# A nanobody against a LysR-type helix-turn-helix domain

A lone tyrosine, the only one in the target's sequence, lies on a mostly helical surface among charged and aliphatic side chains. The target is an HTH lysR-type domain-containing protein from Sneathiella, possibly a single domain of it, and the binder was a nanobody of 120 residues.

Target sequence: MANFRLAQLNTFAKVIELETFSATAEYFGVTQPAITIQISELEKALGVRVVERSSRRTKPTEAGKELLKHVVKIDAAISKMLAGMEKHRGDVGK

Starting nanobody: DVQLVESGGGLVQAGGSLGLSCAASGTVISLKDMGWYRQAPGKQREMVATSPLFQLPNYADSAKGRFTISRDNAKNTVYLQMNSLKPEDTAVYYCNYQKKGGSSGSEDYWGQGTQVTVSS

Predicted complex (target, then binder):
């Protein structure tokens, strides 16, 4: 079973959007090594590389492009889940 | 190079509902850093709703339970559904795209706004 966290998927998506690990680190308010570790742990859990080892700008691998498609679907599912939970608000006292 | 266009504002009676849209164009890759803000006459602009990736949306206390933010990535559009509207919700509503980070600091993009007027 893959042992990864949603936070790692969020970090992956942001790395691709901002095109550098350093910009991503600034975005999350953490160190660049922390971003590197999160990506490495995600890749280890998935058994594939999802970020290309380019020195210019960070790009997704072919597996990374596929992962991004799934990130979008997972986000949509979470949004639908949150919308569904709205009709049950009040059960825990807001 | 990023353009944000709000729509859906108008005049509505108290207790009514209104749906806002914000269409993004340009270099915006992801809608997860977009949010809704509003500015009432004589007041400072305030956050209304944001929707980070994989996280619960954040709402201002005044909006909780009445407003719902959502996204349509295929249309590059962020929505704000406003229910149980009150006269104090009267404001110009803006969408915002915030590209934080990088060596040149934060980049903020704002739409021109859409007027929402709630009559009693």
């Amino acid at each position: 079973m893959a042992n990864f966290r949603l936070a790692q998927l969020n970090t992956f998506a942001k790395v691709i959007e901002l095109e550098t690990f350093s910009a991503t680190a600034e975005y999350f308010g953490v160190t660049q090594p922390a971003i590197t570790i999160q990506i490495s742990e995600l890749e280890k859990a998935l058994g594939v590389r999802v970020v290309e080892r380019s020195s210019r700008r960070t790009k997704p691998t072919e597996a990374g492009k596929e992962l991004l498609k799934h990130v979008v679907k997972i986000d949509a599912a979470i949004s639908k889940m949150l919308a569904g939970m709205e009709k049950h608000r009040g059960d825990v006292g807001k | 190079d990023v353009q944000l266009v709000e729509s859906g504002g108008g005049l509505v009676q108290a207790g009514g509902s209104l749906g806002l849209s914000c269409a993004a164009s340009g270099t915006v890759i992801s809608l997860k850093d977009m949010g809704w803000y509003r500015q009432a006459p004589g007041k400072q602009r305030e956050m209304v709703a944001t929707s980070p990736l994989f996280q619960l949306p954040n709402y201002a206390d005044s909006a909780k339970g009445r407003f719902t933010i959502s996204r349509d990535n295929a249309k590059n559009t962020v929505y704000l559904q406003m229910n149980s509207l009150k006269p104090e919700d009267t404001a110009v509503y803006y969408c915002n795209y915030q590209k934080k980070g990088g060596s040149s600091g934060s980049e903020d993009y704002w739409g021109q706004g859409t007027q929402v007027t709630v009559s009693s």

All structures and binding outcomes here were computed, and none was tested by experiment. Numbering runs sequentially along each chain and follows no antibody scheme.

In the starting model, the nanobody's CDR1 faced the target's Lys14, Glu17 and Tyr27, CDR2 met a largely hydrophobic patch around Val71 and Ile78, and CDR3 reached Glu17 and Tyr27. Each step was built on and compared with the template, the best design up to that point.

## Step 1: D33G

Applied to this binder, D33G was predicted to be neutral for binding. Asp33 in CDR1 had formed a salt bridge with the target's Lys14 and a hydrogen bond with Tyr27, but sat near the like-charged Glu17. Glycine only grazed Lys14. Relief of that repulsion, with added packing of binder Leu53 on target Val71 and binder Tyr97 on Glu17, may have offset the loss. The template stayed unchanged.

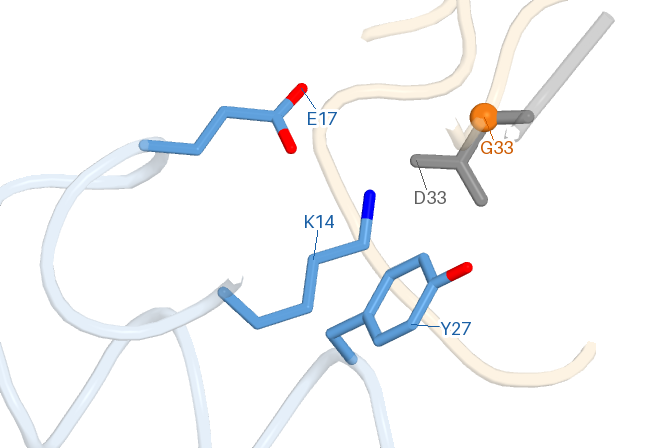
D33G beside the target's Lys14, Glu17 and Tyr27, with the old side chain gray, the new residue orange and target residues blue. Throughout, dashed lines are the polar contacts of just the one model drawn; the text goes by what most predictions agree on, which may be fewer bonds.

## Step 2: F54G

Per the model, F54G probably impaired recognition of the target. Phe54 in CDR2 had nestled among the target's Leu6, Leu9, Asn10, Val71, Ile74, Asp75 and Ile78, its backbone hydrogen-bonded to Asp75. With glycine, no reliable pose emerged, presumably because nothing filled this greasy pocket. Phenylalanine was retained.

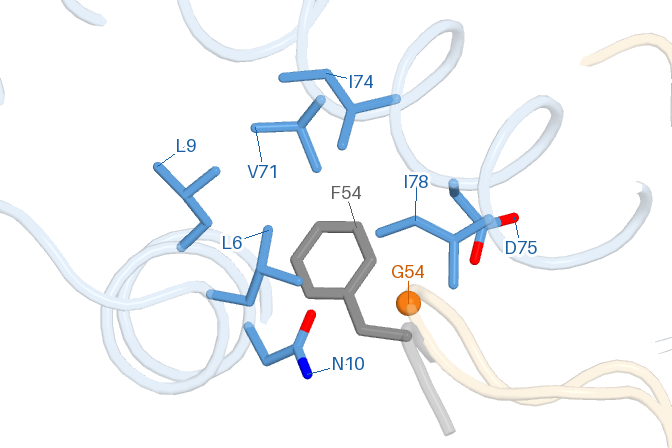
F54G among the target's Leu6, Leu9, Val71, Ile74 and Ile78.

## Step 3: I29R/F54I

The I29R/F54I variant's predicted grip was looser than the template's. Ile29 in CDR1 had rested against the target's Glu17. Arginine might have paired with that carboxylate, and isoleucine kept position 54 hydrophobic, yet the complex could not be modelled with confidence. Neither substitution could be blamed separately, and both were dropped.

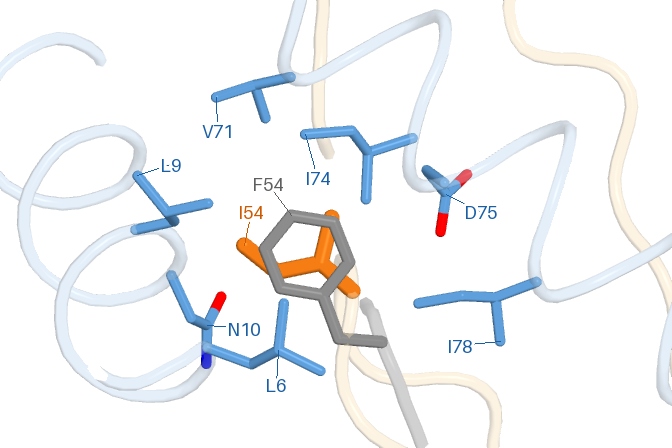
F54I with the target's Leu6, Leu9, Val71, Ile74 and Ile78.

## Step 4: Q55E/K100L

For binding to the target, Q55E/K100L was computed to be detrimental. Gln55 in CDR2 had brushed the target's Leu82, and Lys100 in CDR3 had lain against Tyr27. The pair put an acid near a hydrophobic residue and removed a long, flexible cation from an aromatic ring. Either could have been costly, but no dependable pose showed which. The template stood.

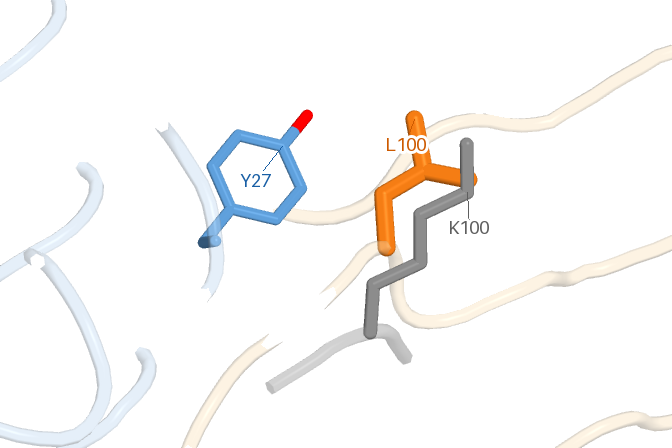
K100L beside the target's Tyr27, with the variant laid onto the template's pose.

## Step 5: L31I

With L31I, binding was predicted to improve. Leu31 in CDR1 had made no persistent contact, whereas isoleucine packed against the target's Ala13 and the pose shifted. Binder Ser30 reached target Val72, and binder Lys32 no longer lay near the like-charged Lys14, although the binder's Leu53 left Asn10 and its Lys100 left Tyr27. Branching closer to the backbone may have seated the loop better against the helix. This variant became the template.

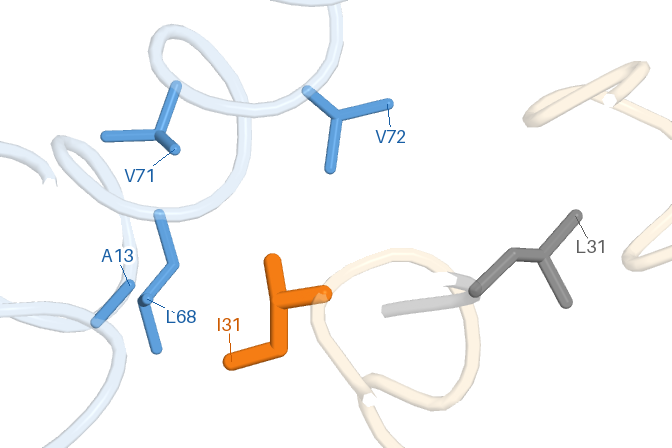
L31I near the target's Ala13, Leu68, Val71 and Val72, with the old binder laid onto the new pose.

## Step 6: G102H

After G102H, the predicted affinity was lower. Gly102 in CDR3 had lightly touched the target's Leu18 and Ala23, and the histidine variant found no convincing pose. The loop may need glycine's small size or backbone freedom here, so glycine stayed.

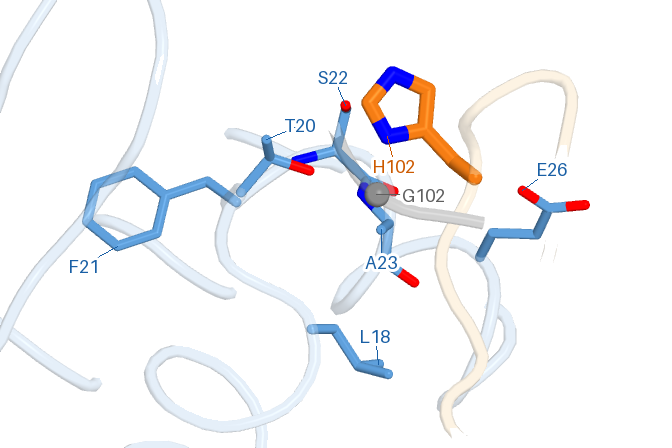
G102H near the target's Leu18, Ser22, Ala23 and Glu26, with the variant laid onto the template's pose.

## Step 7: S103D

Applied to the template, S103D was predicted to be detrimental to binding. Ser103 in CDR3 had no lasting target contact, and aspartate left the pose uncertain, so contacts did not explain the loss. An added charge can disturb a loop even away from direct contact. Serine was kept.

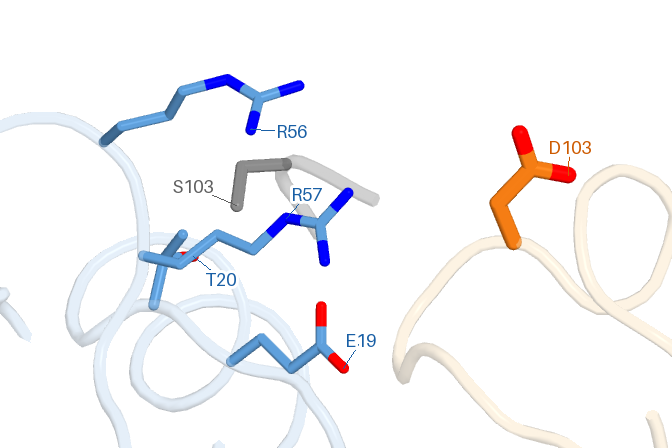
S103D with the target's Glu19, Thr20, Arg56 and Arg57, the variant laid onto the template's pose.

## Step 8: F54Y/G102K/S103Q

According to the model, F54Y/G102K/S103Q probably impaired recognition severely. It added a hydroxyl to the ring in the target's hydrophobic pocket and put long side chains at two small CDR3 positions that had made little or no contact. No trustworthy pose remained to separate these effects, and all three were discarded.

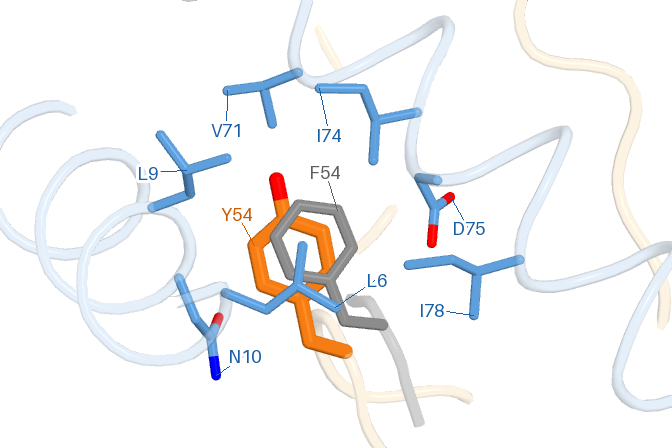
F54Y among the target's Leu6, Leu9, Val71, Ile74 and Ile78, with the variant laid onto the template's pose.

## Step 9: K32R/D33N

The K32R/D33N variant's modelled grip was looser than before. In CDR1, Lys32 had packed on the target's Glu17, while arginine merely skimmed Glu17 and Lys14. Asn33 hydrogen-bonded to both of those residues but gave up aspartate's salt bridge to Lys14 and its contacts with Tyr27. Binder Ser30 also left target Val72. New contacts elsewhere, including a hydrogen bond from framework Arg71 to target Ser79, apparently did not compensate. The pair was set aside.

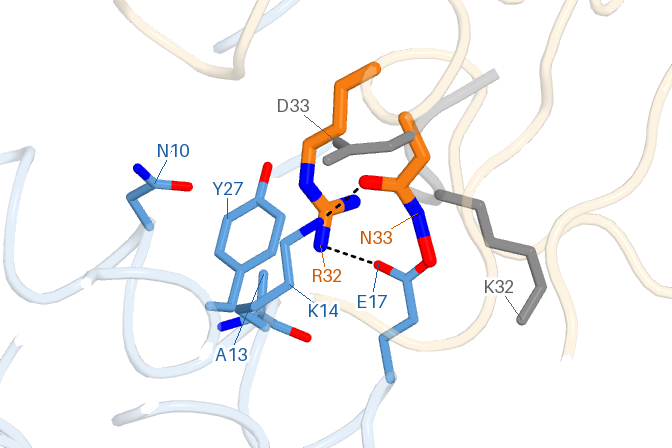
K32R and D33N facing the target's Lys14, Glu17 and Tyr27.

## Step 10: S30L/F54I/K99Y

For binding, S30L/F54I/K99Y was predicted to be strongly detrimental. The binder's Ser30 had packed on target Val72 and its Phe54 had filled the pocket, while Lys99 in CDR3 had lain along target Leu18 and formed a salt bridge with Glu19. Tyrosine cannot supply that charge, but with three contact sites altered and no credible pose, the cause stayed unresolved. None was carried forward.

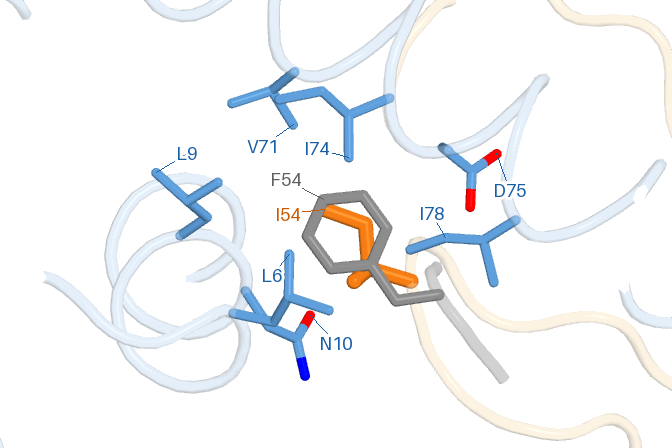
F54I surrounded by the target's Leu6, Leu9, Val71, Ile74 and Ile78.

## Step 11: S30E/G102F

If S30E/G102F were made, binding would probably be badly compromised, the model indicated. Glutamate brought a charge to the binder position facing the target's nonpolar Val72, and phenylalanine put a large ring where glycine had passed close to Leu18 and Ala23. Crowding at position 102 would agree with G102H, though the variant gave no firm pose to check. The template was kept.

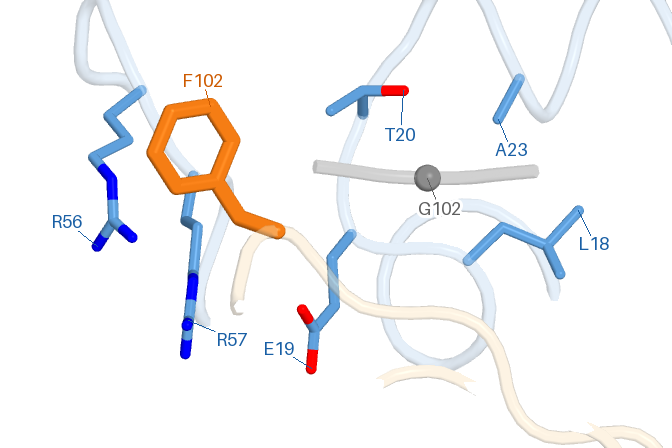
G102F near the target's Leu18, Glu19, Ala23 and Arg57, with the variant laid onto the template's pose.

## Step 12: F54L

After F54L, the computed affinity was about the same. Leucine kept the backbone hydrogen bond to the target's Asp75 and still packed on Leu9, Asn10, Val71, Ile74 and Asp75, but fell short of Leu6 and Ile78. The pose shifted, and binder Ser30 lost target Val72. The pocket seemed to need suitably shaped hydrophobic bulk more than aromaticity. Phe54 remained in the template.

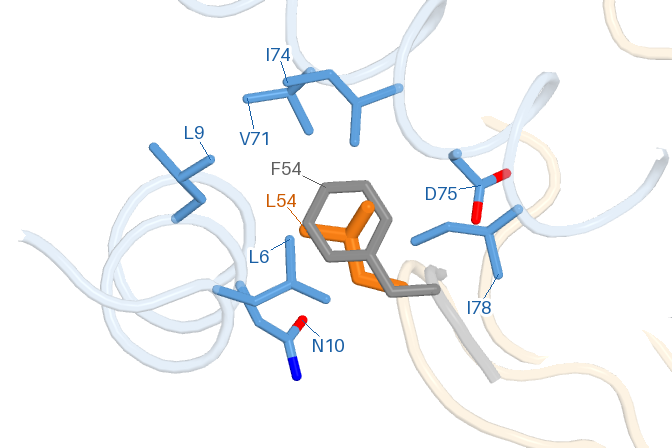
F54L among the target's Leu6, Leu9, Val71, Ile74 and Ile78.

## Step 13: D33T

On this template, D33T was predicted to be highly detrimental to binding. Threonine lacks the charge with which Asp33 paired with the target's Lys14, and its branched side chain may fit poorly beside Tyr27. No pose was well supported. Lost charge may not be the whole story, since glycine had been tolerated, albeit before the L31I shift. Aspartate stayed.

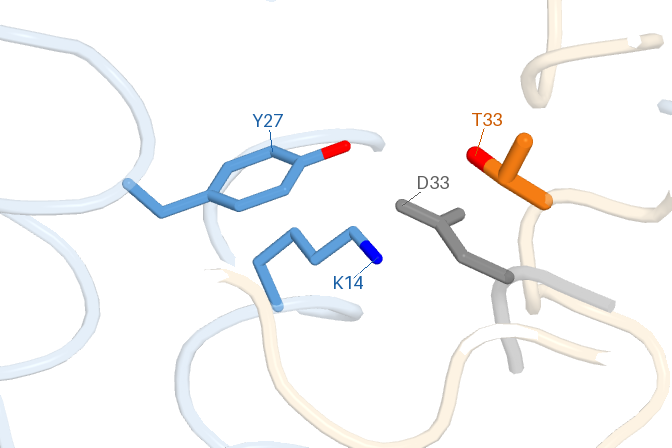
D33T beside the target's Lys14 and Tyr27.

## Step 14: D33N

Per the model, D33N alone probably weakened recognition. Asparagine has nearly aspartate's shape but cannot form a salt bridge with the target's Lys14, and the pose became unreliable. This substitution could therefore account for the loss in step 9. With Ile31 present, the carboxylate appeared to matter, and it was retained.

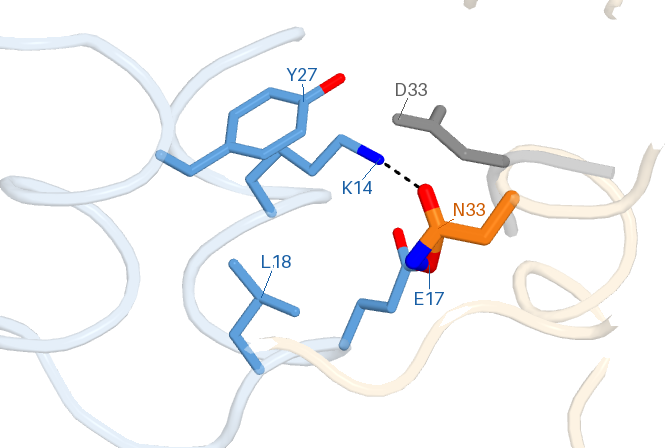
D33N with the target's Lys14, Glu17, Leu18 and Tyr27.

## Step 15: V28S/L56S

The V28S/L56S variant's predicted grip was tighter than before. Position 28 in CDR1 made no stable contact as either residue, and Ser56 in CDR2 only brushed the target's Leu82, on which leucine had packed. Binder Ile31 gained a backbone hydrogen bond to target Lys14 and packing on Glu17, while framework Arg71 and Asn73 lost their polar bonds to target Asp75. The benefit was probably indirect, perhaps a closer seating of CDR1, and could not be assigned to one serine. Both entered the template.

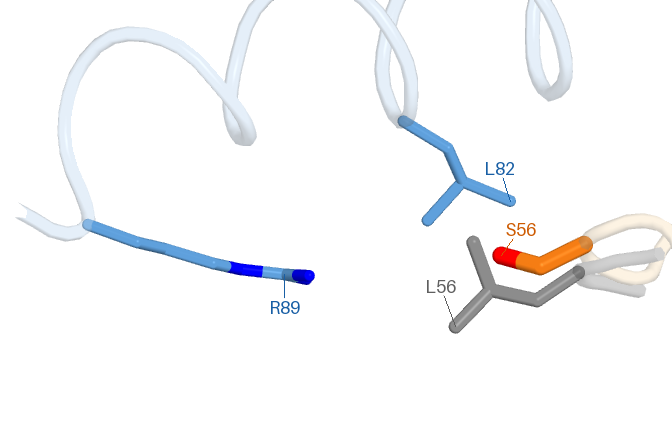
L56S near the target's Leu82 and Arg89.

## Step 16: S30A/I31L/S56I

For binding to the target, S30A/I31L/S56I was computed to be unfavorable. The binder's Ala30 kept the contact with target Val72, and Ile56 restored packing on Leu82. Leu31, however, lay against target Val71 and Val72, abandoning isoleucine's contacts with Ala13, Lys14 and Glu17, and binder Lys32 also left Glu17. Step 5 made the return to leucine the likeliest cause, though it was not isolated here. The variant was not adopted.

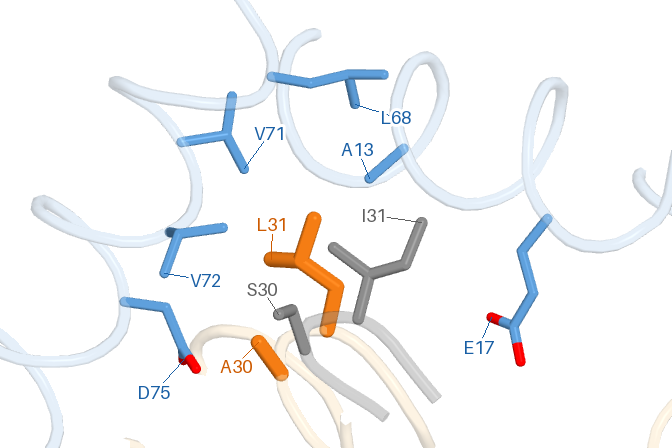
I31L and S30A near the target's Ala13, Glu17, Val71 and Val72.

## Step 17: S30A/Q98R/K100Q

With S30A/Q98R/K100Q, binding was predicted to improve greatly. Ala30 packed on the target's Val72 as serine had, and position 98 in CDR3 had no steady contact before or after. Lys100 had only grazed target Leu18 and Ala23, whereas glutamine packed against Leu18, Glu26 and Tyr27. Binder Leu53 and Tyr97 gained packing on target Asn10 and Glu17 respectively, while Ile31 lost it on Glu17. A neutral amide may suit this mixed surface, but the credit belonged to the three substitutions jointly. They formed the new template.

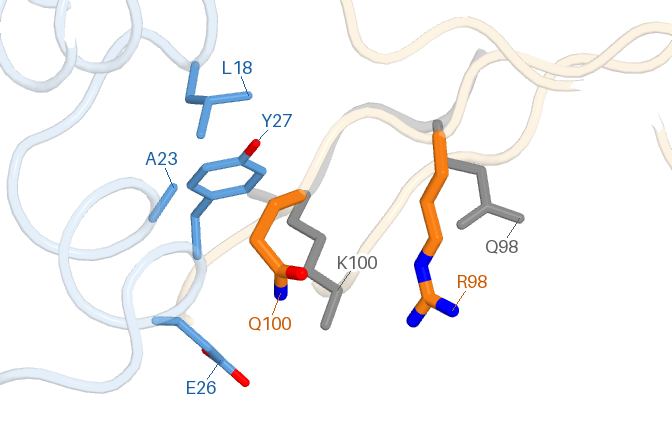
K100Q and Q98R with the target's Leu18, Ala23, Glu26 and Tyr27.

## Step 18: F54Y/S56G/G101S

After F54Y/S56G/G101S, the predicted affinity was much lower. Tyr54 kept phenylalanine's pocket contacts and added a hydrogen bond to the backbone of target Val71. Gly56 still skimmed target Leu82, while Ser101 in CDR3 lost glycine's light touch on Ala23 and Glu26. Binder Tyr97 lost its hydrogen bond and packing with Glu17, and Leu53 left Asn10. Burying a hydroxyl or altering loop flexibility may have cost more than the new bond returned. The template stood.

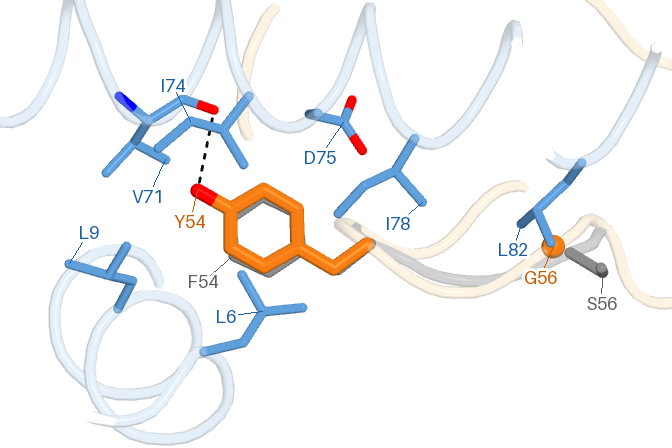
F54Y and S56G with the target's Leu6, Val71, Ile74, Ile78 and Leu82.

## Step 19: F54L/Y97S/G102P

Applied to this binder, F54L/Y97S/G102P was predicted to be severely detrimental to binding. Leu54 retained the pocket contacts, but Ser97 in CDR3 lost tyrosine's hydrogen bond and packing with the target's Glu17. Pro102 made only glancing contacts, shifted toward target Glu19 and Arg57, and binder Lys99 lost both Leu18 and its salt bridge to Glu19. A salt bridge gained between binder Lys32 and Glu17 did not make up for this. Since F54L alone had been neutral, the CDR3 substitutions were the likelier cause. None was kept.

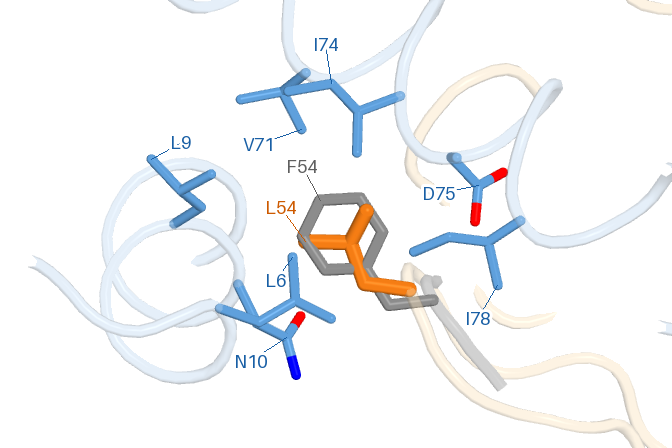
F54L with the target's Leu6, Leu9, Val71, Ile74 and Ile78.

## What the target asks of a binder

The best design was the template from step 17, carrying V28S/S30A/L31I/L56S/Q98R/K100Q. Its interface was modelled with confidence, and its predicted binding was far better than that of the starting nanobody.

Final nanobody: DVQLVESGGGLVQAGGSLGLSCAASGTSIAIKDMGWYRQAPGKQREMVATSPLFQSPNYADSAKGRFTISRDNAKNTVYLQMNSLKPEDTAVYYCNYRKQGGSSGSEDYWGQGTQVTVSS

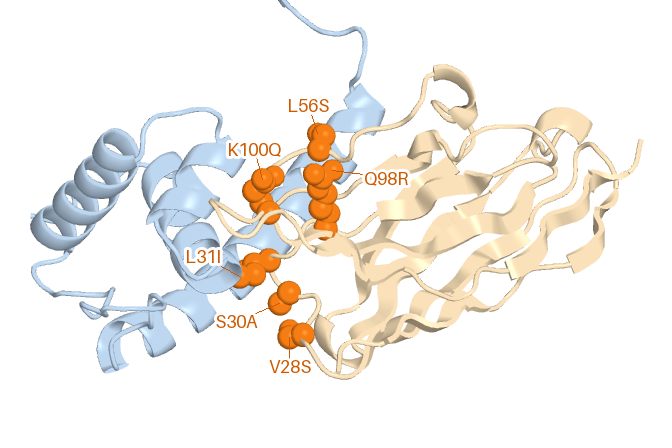
The final complex, with the target pale blue, the binder pale orange and the side chains that differ from the start shown as orange spheres.

The predictions favored a hydrophobic anchor at binder position 54, phenylalanine or about equally leucine, in the target pocket lined by Leu6, Leu9, Val71, Ile74 and Ile78, with Leu53 packing alongside. In CDR1 they favored a small residue at 30 against target Val72, isoleucine at 31 against Ala13, lysine at 32 on Glu17 and, in that arrangement, aspartate at 33 bridging Lys14 and Tyr27. The favored CDR3 held tyrosine at 97 for target Glu17, lysine at 99 for Leu18 and Glu19, and glutamine at 100 against Leu18, Glu26 and Tyr27, although these were never varied singly. Packing on target Leu82 appeared dispensable.

The predictions argued against emptying the pocket, placing asparagine or threonine at binder position 33, and placing aspartate at 103. Isoleucine or tyrosine at 54 and bulky residues at 30 appeared only in combinations that fared worse, and so did every replacement of Gly102 except histidine, which was unfavorable on its own.